The nanobody in this study covered a mostly helical surface of YigI, a bacterial medium/long-chain acyl-CoA thioesterase. Hydrophobic side chains lay there between charged ones, with a tryptophan and a short loop to one side. All structures and binding effects described here came from model predictions, and experiments might show something different.

Target sequence: MAIEIEVVREIMQMVIPFNRFLGFELTDLKPGFARMEVPFRDEFIGDPVRPALHGGVISALIDTCGGAACWTEIEPADRVSTVDLRVDYLRPGRKHRLVAEGRVIRIGNHVGVVDLTAFHSDSPSDLIACGKGVYNVRRSEG

Starting nanobody sequence: QVQLVESGGGLVQVGGSLRLSCVVSGSYSEVLGRGWYRQAPGKRREMVADIYFDGGENYAGSVKGRFTISRDNAKKTSYLQMNNVKPEDTGVYYCRLLTLRSYWGQGTQVTVSS

Folding the sequences together gives this model.
Amino acid sequence: MAIEIEVVREIMQMVIPFNRFLGFELTDLKPGFARMEVPFRDEFIGDPVRPALHGGVISALIDTCGGAACWTEIEPADRVSTVDLRVDYLRPGRKHRLVAEGRVIRIGNHVGVVDLTAFHSDSPSDLIACGKGVYNVRRSEG
Amino acid sequence: QVQLVESGGGLVQVGGSLRLSCVVSGSYSEVLGRGWYRQAPGKRREMVADIYFDGGENYAGSVKGRFTISRDNAKKTSYLQMNNVKPEDTGVYYCRLLTLRSYWGQGTQVTVSS
Repeated sequence: MAIEIEVVREIMQMVIPFNRFLGFELTDLKPGFARMEVPFRDEFIGDPVRPALHGGVISALIDTCGGAACWTEIEPADRVSTVDLRVDYLRPGRKHRLVAEGRVIRIGNHVGVVDLTAFHSDSPSDLIACGKGVYNVRRSEG
Repeated sequence: QVQLVESGGGLVQVGGSLRLSCVVSGSYSEVLGRGWYRQAPGKRREMVADIYFDGGENYAGSVKGRFTISRDNAKKTSYLQMNNVKPEDTGVYYCRLLTLRSYWGQGTQVTVSS
């Protein structure tokens, strides 16, 4: 990776105000791969009857994780923004820590594609969601 | 070149107060945050306080409620107000500028005496 992992972690967890507000954690980062997690909070309940996690929390974590995975393959000053995100919600999320993992399928000059999954930390084989992220990569001159 | 100059360090009695300042000069990219770290002899450098571009603050648990970070962006300065200091606060305090990389000051000694 061209950027120091601890700087990426700090940006993803603390500098970005929405990520800080949600409590996102960057728990693994390597070339072509990112894992992000979020501890459960009552504010994340979307369906109070079941209860179940709000789909927006799931998609926010997944989207952010795909961005982090892309960042492992580009230069520090390059910029990544979401072009398209597909999330298939396979099971209701529980009141438990949510994990997202992103694996880069391809990084071209201007486009990154990331394969994305979400699951609870205690049940990694029981996917809560899966999808793909397509990210625009804007290369800096230097 | 980027330069970070700390000032305000010195000797302070247990329970006392001290204010550290850090002035940044030079050419650097967009500021994402400013912070203070510290290192005691034989220990690793640890975060004390950060203030991010949006004004959000983060503190080490050991200093929360006693220390306050602030900034004056026009003066390119950050401050660490240290109140109710304890012996464990002794160490070299480094200011930090966070862009897409970290820049560090030379450090200023804080010694807490009983």

Residues were numbered sequentially along each chain, without an antibody numbering scheme. At the outset, the binder's CDR1 rested on target Ile11 and Val15, and its CDR2 covered Met14, Val15, Pro17 and Arg20. CDR3 reached target Glu10, Trp71, Pro76 and Ala77. Each mutant was built from and compared with the best design so far, called the parent sequence.

The first mutant carried Phe53Lys in CDR2, replacing a ring that lay against target Val15 and Pro17. Following this swap, the complex showed improved predicted binding, and the mutant became the parent sequence. Lys53 made no lasting contact with the target, but binder Tyr52 gained packing against target Glu10, as did binder Leu98 against target Val7. The benefit may therefore have been indirect, coming from a small change in how the binder sat.

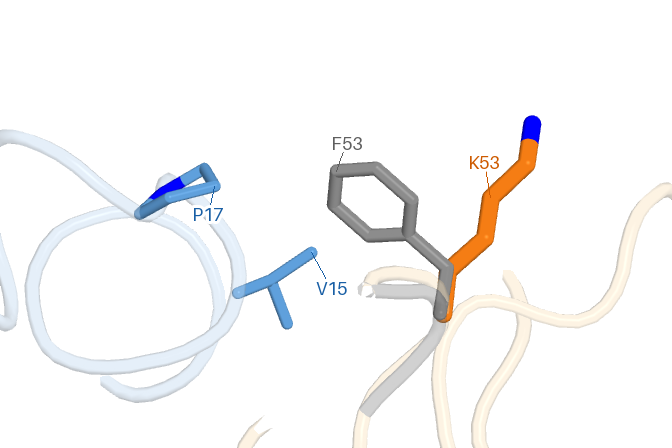
Binder swap Phe53Lys is shown near target Val15 and Pro17, with the old side chain gray, the new one orange and target residues blue. In every panel, a dashed line is a polar contact in that particular model; some don't hold up in repeat predictions, and the text doesn't count them.

Asp54Val replaced a CDR2 aspartate that touched target Pro17 and formed a salt bridge with Arg20. If this swap was made, the prediction ran, the nanobody would bind far worse, so it was dropped. Valine still touched Pro17, and the backbone of binder Gly55 gained a hydrogen bond to Arg20. However, the salt bridge disappeared, along with the packing of binder Leu32 on target Val15 and binder Tyr52 on target Glu10. The charge pair probably helped position the loop.

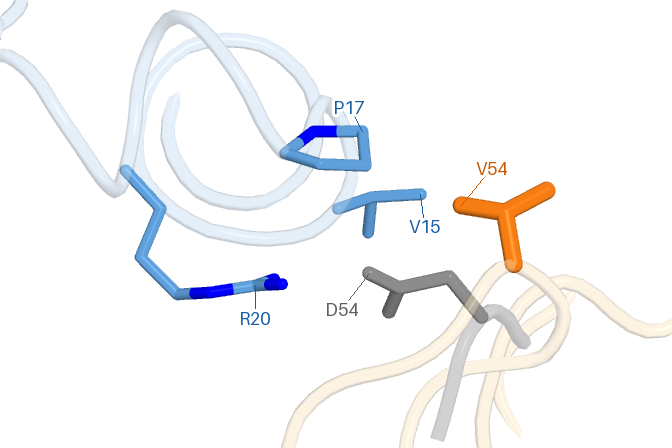
Binder swap Asp54Val is shown with target Val15, Pro17 and Arg20.

Consider next Leu32Tyr, Asp54Glu and Asn58Thr, made together. In CDR1, Leu32 had rested on target Ile11 and Val15, while in CDR2, Asp54 had met target Pro17 and Arg20, and Asn58 had touched Met14. The combination badly hurt predicted binding and was set aside. The mutant could not be placed reliably on the target, so its contacts offered no explanation. A bulkier ring or a longer acid might have fitted poorly, but no single swap could be blamed.

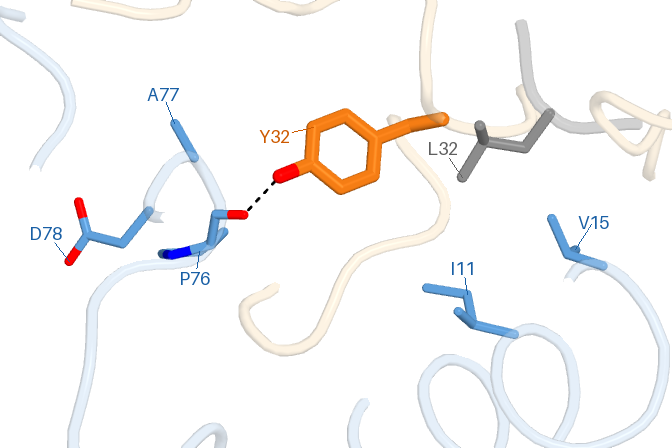
Binder swap Leu32Tyr is shown with target Ile11, Val15, Pro76, Ala77 and Asp78.

Another mutant combined Glu30Gly, Asn58Lys and Leu100Val. Glu30 in CDR1 had no regular target partner, Asn58 touched target Met14, and Leu100 in CDR3 now lay against target Ile3, Pro76 and Ala77. Computed affinity after these swaps stood far below that of the parent sequence, which was retained. Gly30 remained out of contact and Lys58 still met Met14, but Val100 held only Pro76. The shorter side chain plausibly left that patch underfilled, although the other swaps could also have contributed.

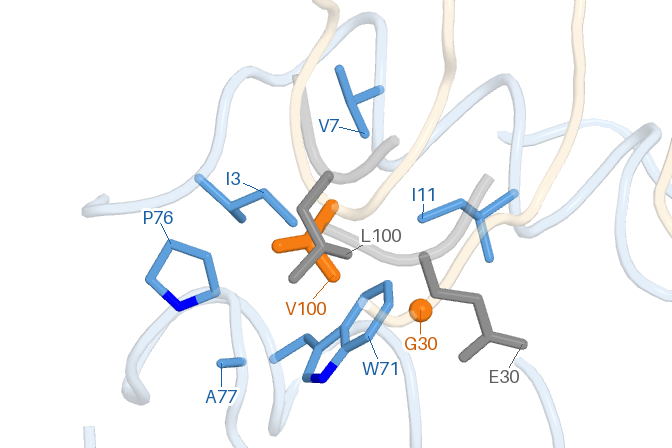
Binder swaps Leu100Val and Glu30Gly are shown with target residues including Ile3, Trp71, Pro76 and Ala77.

Tyr52Gly and Asp54Met both altered CDR2. The tyrosine had spread across target Glu10, Met14 and Val15, and the aspartate had engaged Pro17 and Arg20. The pair was predicted to render the binder far less potent at binding than the parent sequence and was discarded. No dependable bound arrangement emerged. Removing a broad ring and a salt bridge together probably left this loop little to hold on with.

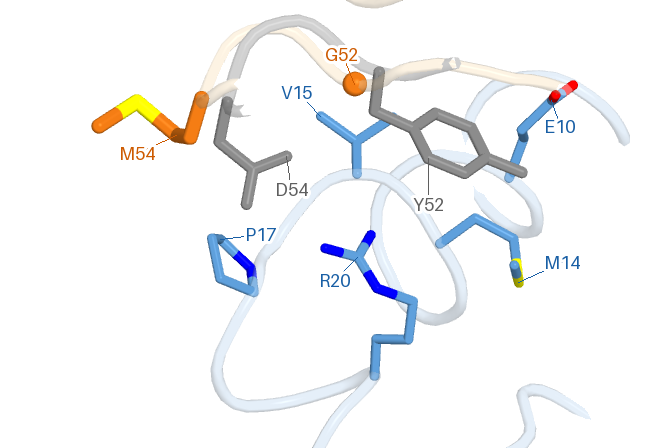
Binder swaps Tyr52Gly and Asp54Met are shown with target Glu10, Met14, Val15, Pro17 and Arg20.

Tyr52Asn, Leu98Tyr and Leu100Lys changed the same tyrosine and two CDR3 leucines. Binder Leu98 had touched target Val7 and Glu10, and Leu100 had touched Ile3, Pro76 and Ala77. Following these swaps, the complex showed severely impaired binding in the prediction, and the parent sequence stayed. The mutant's position on the target was uncertain. One reasonable inference was that asparagine and lysine, which favor water, were poor partners for largely nonpolar patches.

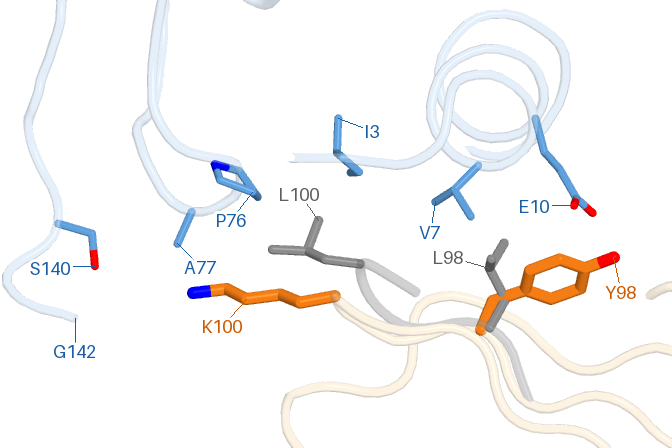
Binder swaps Leu100Lys and Leu98Tyr are laid onto the parent's pose near target residues including Ile3, Val7, Glu10, Pro76 and Ala77.

Tyr52Gly was then paired with Leu100Phe, removing the ring over target Glu10, Met14 and Val15 and adding one where leucine had met Ile3, Pro76 and Ala77. If both swaps were made, the binder was expected to bind far worse, and the mutant was rejected. It had no trustworthy placement. Losing Tyr52 was a plausible cause, given the earlier mutants that lacked it, but the phenylalanine's own effect could not be separated.

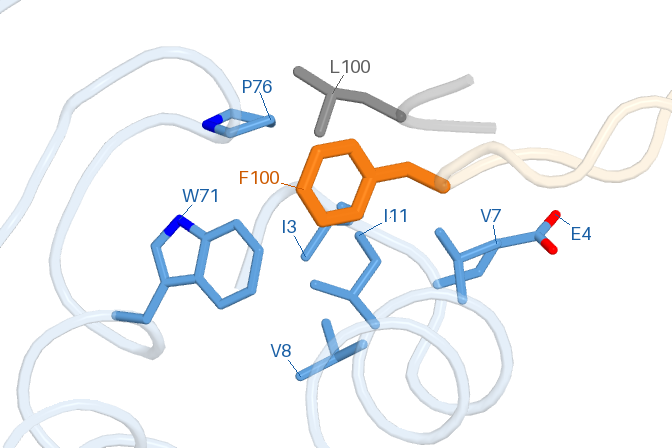
Binder swap Leu100Phe is laid onto the parent's pose near target residues including Ile3, Val7, Ile11, Trp71 and Pro76.

Take next Thr99Ile and Arg101Lys in CDR3. The threonine had only grazed target Val7 and Ile11, and the arginine had just brushed Val7. Together the swaps greatly hurt modelled binding and were not kept. The old contacts did not explain so large a loss, and no reliable new ones were available. These residues may have supported the shape of the loop.

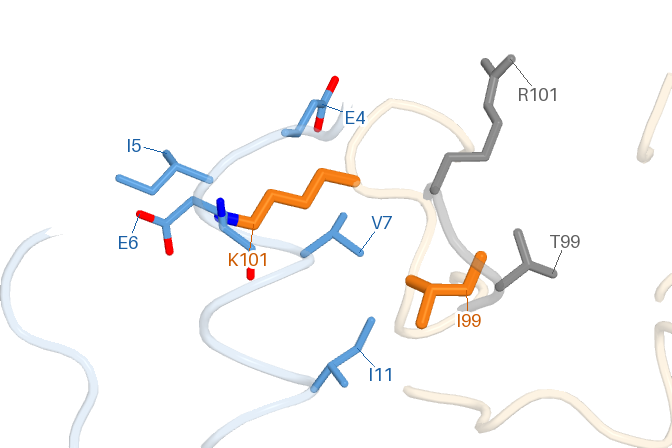
Binder swaps Thr99Ile and Arg101Lys are laid onto the parent's pose near target Glu4, Ile5, Glu6, Val7 and Ile11.

Asp54Ile again changed the aspartate beside target Pro17 and Arg20. Predicted affinity after this swap stood far below that of the parent sequence, which remained in place. Isoleucine packed against Pro17, and the backbones of binder Ile54 and Gly55 both formed hydrogen bonds to Arg20. As with valine, neutral contacts apparently could not make up for the missing negative charge.

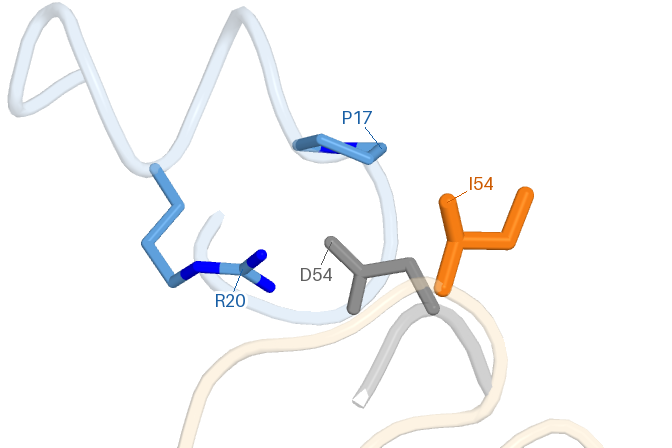
Binder swap Asp54Ile is shown with target Pro17 and Arg20.

Leu32Phe, Tyr52Arg and Arg96Met involved all three CDRs. Binder Leu32 had touched target Ile11 and Val15, Tyr52 had covered Glu10, Met14 and Val15, and Arg96 had formed a salt bridge with Glu10. The prediction suggested that these swaps might render the binder much less potent at binding, so none was adopted. Without a credible bound structure, crowding at position 32, lost aromatic packing and the lost charge pair all remained possible causes.

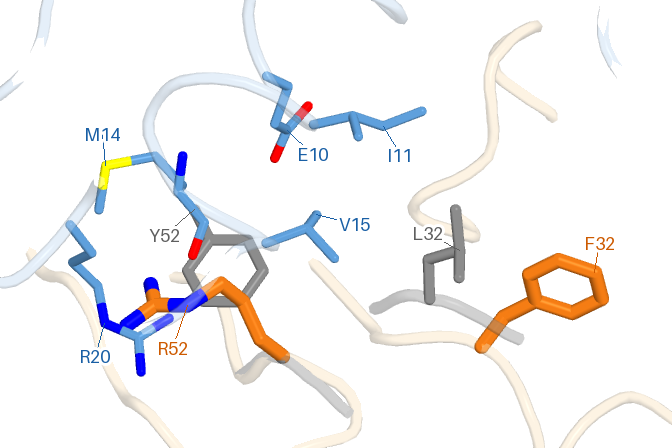
Binder swaps Tyr52Arg and Leu32Phe are laid onto the parent's pose near target Glu10, Ile11, Met14, Val15 and Arg20.

Gly56Tyr and Leu100Phe introduced two rings. Gly56 in CDR2 had scarcely reached target Arg20, while Leu100 lay on target Ile3, Pro76 and Ala77. Following the two swaps, the complex showed improved computed binding, and this mutant became the parent sequence, with Lys53 retained. Tyr56 packed against target Met14 and Arg20. Phe100 kept Pro76 and Ala77 and exchanged Ile3 for Ile11 and Trp71. Both rings probably covered surface that the smaller residues had left open, though their shares of the gain were unknown. The result also pointed to Tyr52Gly as the likelier problem in the earlier pairing with Leu100Phe.

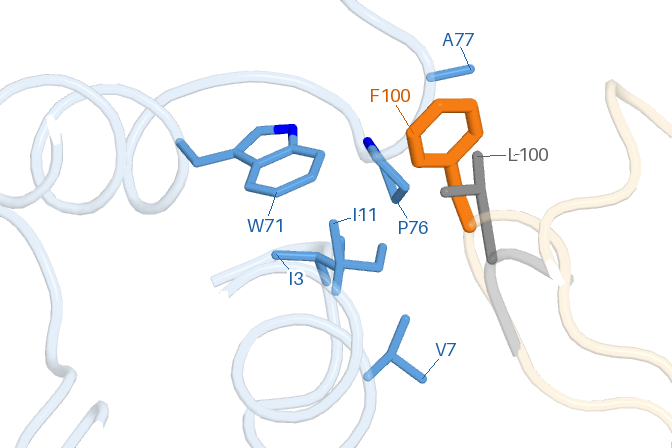
Binder swap Leu100Phe is shown with target Ile3, Val7, Ile11, Trp71, Pro76 and Ala77.

Leu32Trp, Tyr56Trp and Arg96Asn came next. They replaced the leucine on target Ile11 and Val15, the new tyrosine on Met14 and Arg20, and the arginine paired with Glu10. If all three were made, the nanobody was predicted to bind far worse, so the parent sequence was kept. The bound geometry was unresolved. Tryptophan may have been too large at either site, and every mutant with a ring at position 32 had fared poorly, though always alongside other swaps.

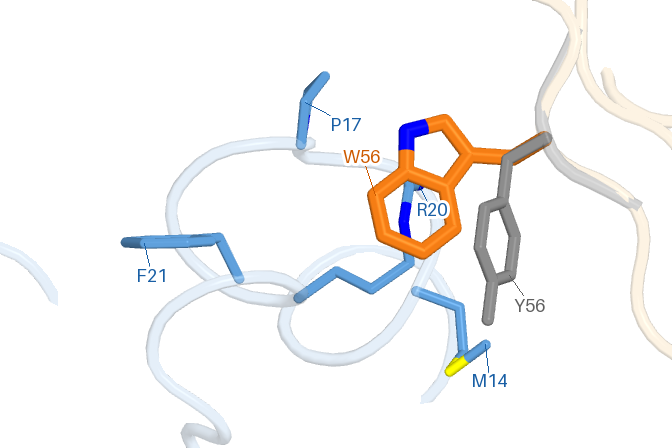
Binder swap Tyr56Trp is laid onto the parent's pose near target Met14, Pro17, Arg20 and Phe21.

Consider Asp54Val again, this time in the updated parent sequence, where the aspartate's only steady contact was its salt bridge with target Arg20. The swap hurt predicted binding and was left out. Valine touched target Pro17 but could not pair with the arginine. The penalty was milder than before, perhaps because binder Tyr56 now also held Arg20.

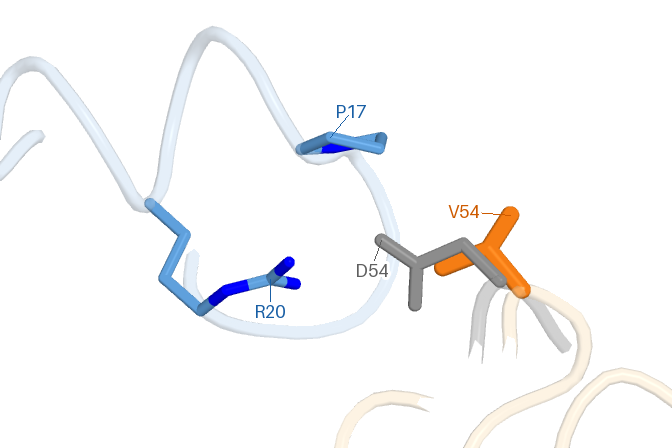
Binder swap Asp54Val is shown with target Pro17 and Arg20.

Ser29Gly and Glu30Thr changed two CDR1 residues that had no persistent contact with the target. Modelled affinity after these swaps stood about level with that of the parent sequence, which was not replaced. Neither new residue engaged the target, which probably explained the tolerance.

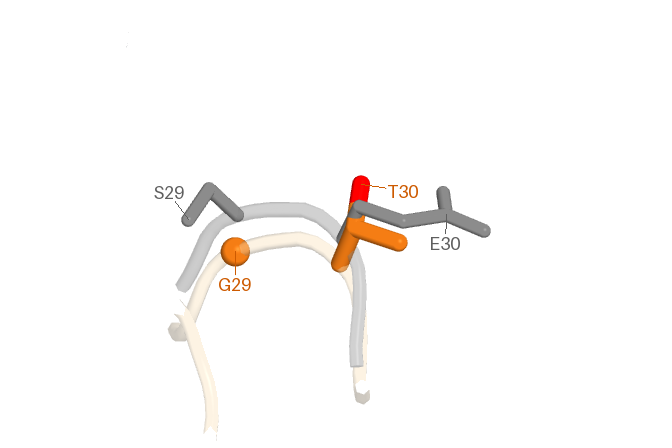
Binder swaps Ser29Gly and Glu30Thr are shown, with no target residue close enough to be drawn.

Tyr52Thr and Asp54Glu in CDR2 were then combined with Thr99Ile in CDR3. Binder Tyr52 had lain across target Glu10, Met14 and Val15, by now with a hydrogen bond to Glu10. Binder Asp54 had paired with target Arg20, and Thr99 had lightly brushed target Val7 and Ile11. The prediction indicated that these swaps might render the binder far less potent at binding than the parent sequence, so they were not carried forward. The mutant could not be positioned with confidence, leaving its contacts unknown. Losing the tyrosine's ring and hydrogen bond was a plausible cause, but the other two swaps had each appeared in a poorly faring mutant as well.

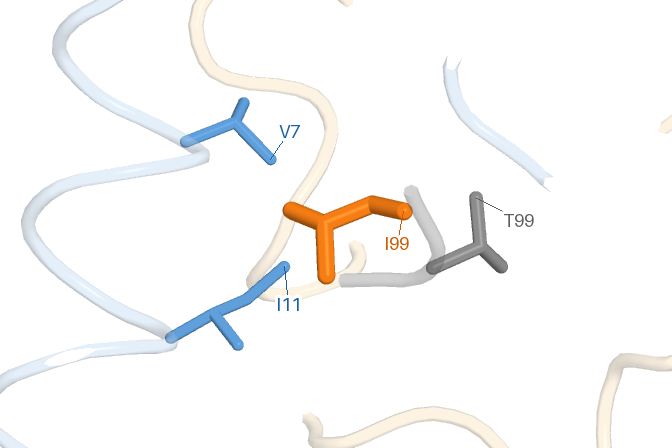
Binder swap Thr99Ile is laid onto the parent's pose near target Val7 and Ile11.

Asp50Trp, Lys53Trp and Ser102Thr were made together. In CDR2, Asp50 had sat near the similarly charged target Glu10, and Lys53 had no stable partner. In CDR3, Ser102 had only skimmed target Val7. Following these swaps, the complex showed improved predicted binding, and the mutant became the parent sequence. Trp50 packed against Glu10 and Thr102 against Val7, while Trp53 lay on target Pro17 and formed a hydrogen bond to the backbone of Val15. Relief of charge repulsion and added packing probably outweighed the loss of binder Arg96's salt bridge with Glu10, although no swap was tested alone.

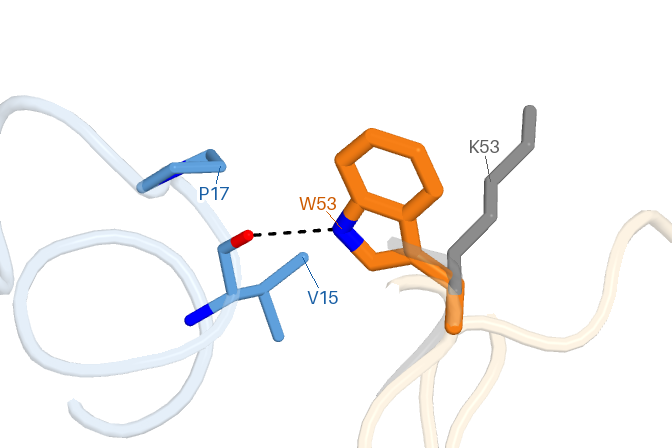
Binder swap Lys53Trp is shown with target Val15 and Pro17.

That mutant was the best design overall, with a confidently modelled interface and far better predicted binding than the starting nanobody. It differed from the start by Asp50Trp, Phe53Trp, Gly56Tyr, Leu100Phe and Ser102Thr.

Final nanobody sequence: QVQLVESGGGLVQVGGSLRLSCVVSGSYSEVLGRGWYRQAPGKRREMVAWIYWDGYENYAGSVKGRFTISRDNAKKTSYLQMNNVKPEDTGVYYCRLLTFRTYWGQGTQVTVSS

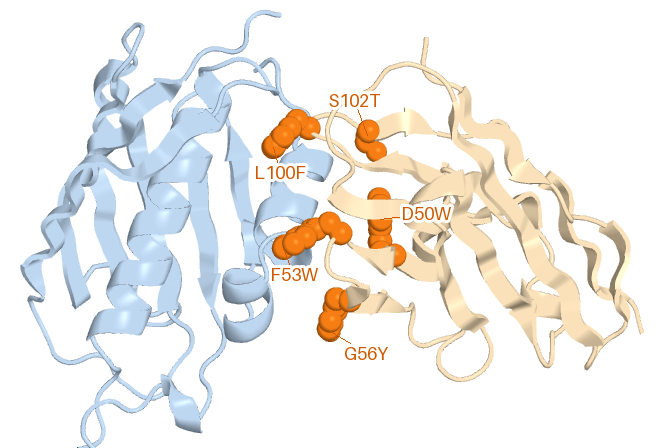
The whole final complex is shown with the target pale blue, the binder pale orange and the side chains that differ from the start as orange spheres.

Against this surface of YigI, the predictions favored broad aromatic packing supported by a well-placed negative charge. In the binder's CDR2, that meant Tyr52 lying across target Glu10, Met14 and Val15, with a hydrogen bond to Glu10, and Asp54 pairing with target Arg20. Around them, the favored combinations put Trp50 on target Glu10, Trp53 at Val15 and Pro17, and Tyr56 on Met14 and Arg20. In CDR3, they placed Phe100 against target Ile11, Trp71, Ala77 and Arg79, with Leu98 and Thr102 covering Val7. Binder Leu32 and Asn58 completed the interface, while positions 29 and 30 tolerated glycine and threonine.

The predictions argued most directly against replacing binder Asp54 with a hydrophobic residue. With less certainty, since the swaps came in groups, they also disfavored removing the ring at position 52, enlarging Leu32, putting a smaller or charged residue at position 100, changing Thr99 and Arg101 together, and leaving an acid at position 50 beside target Glu10.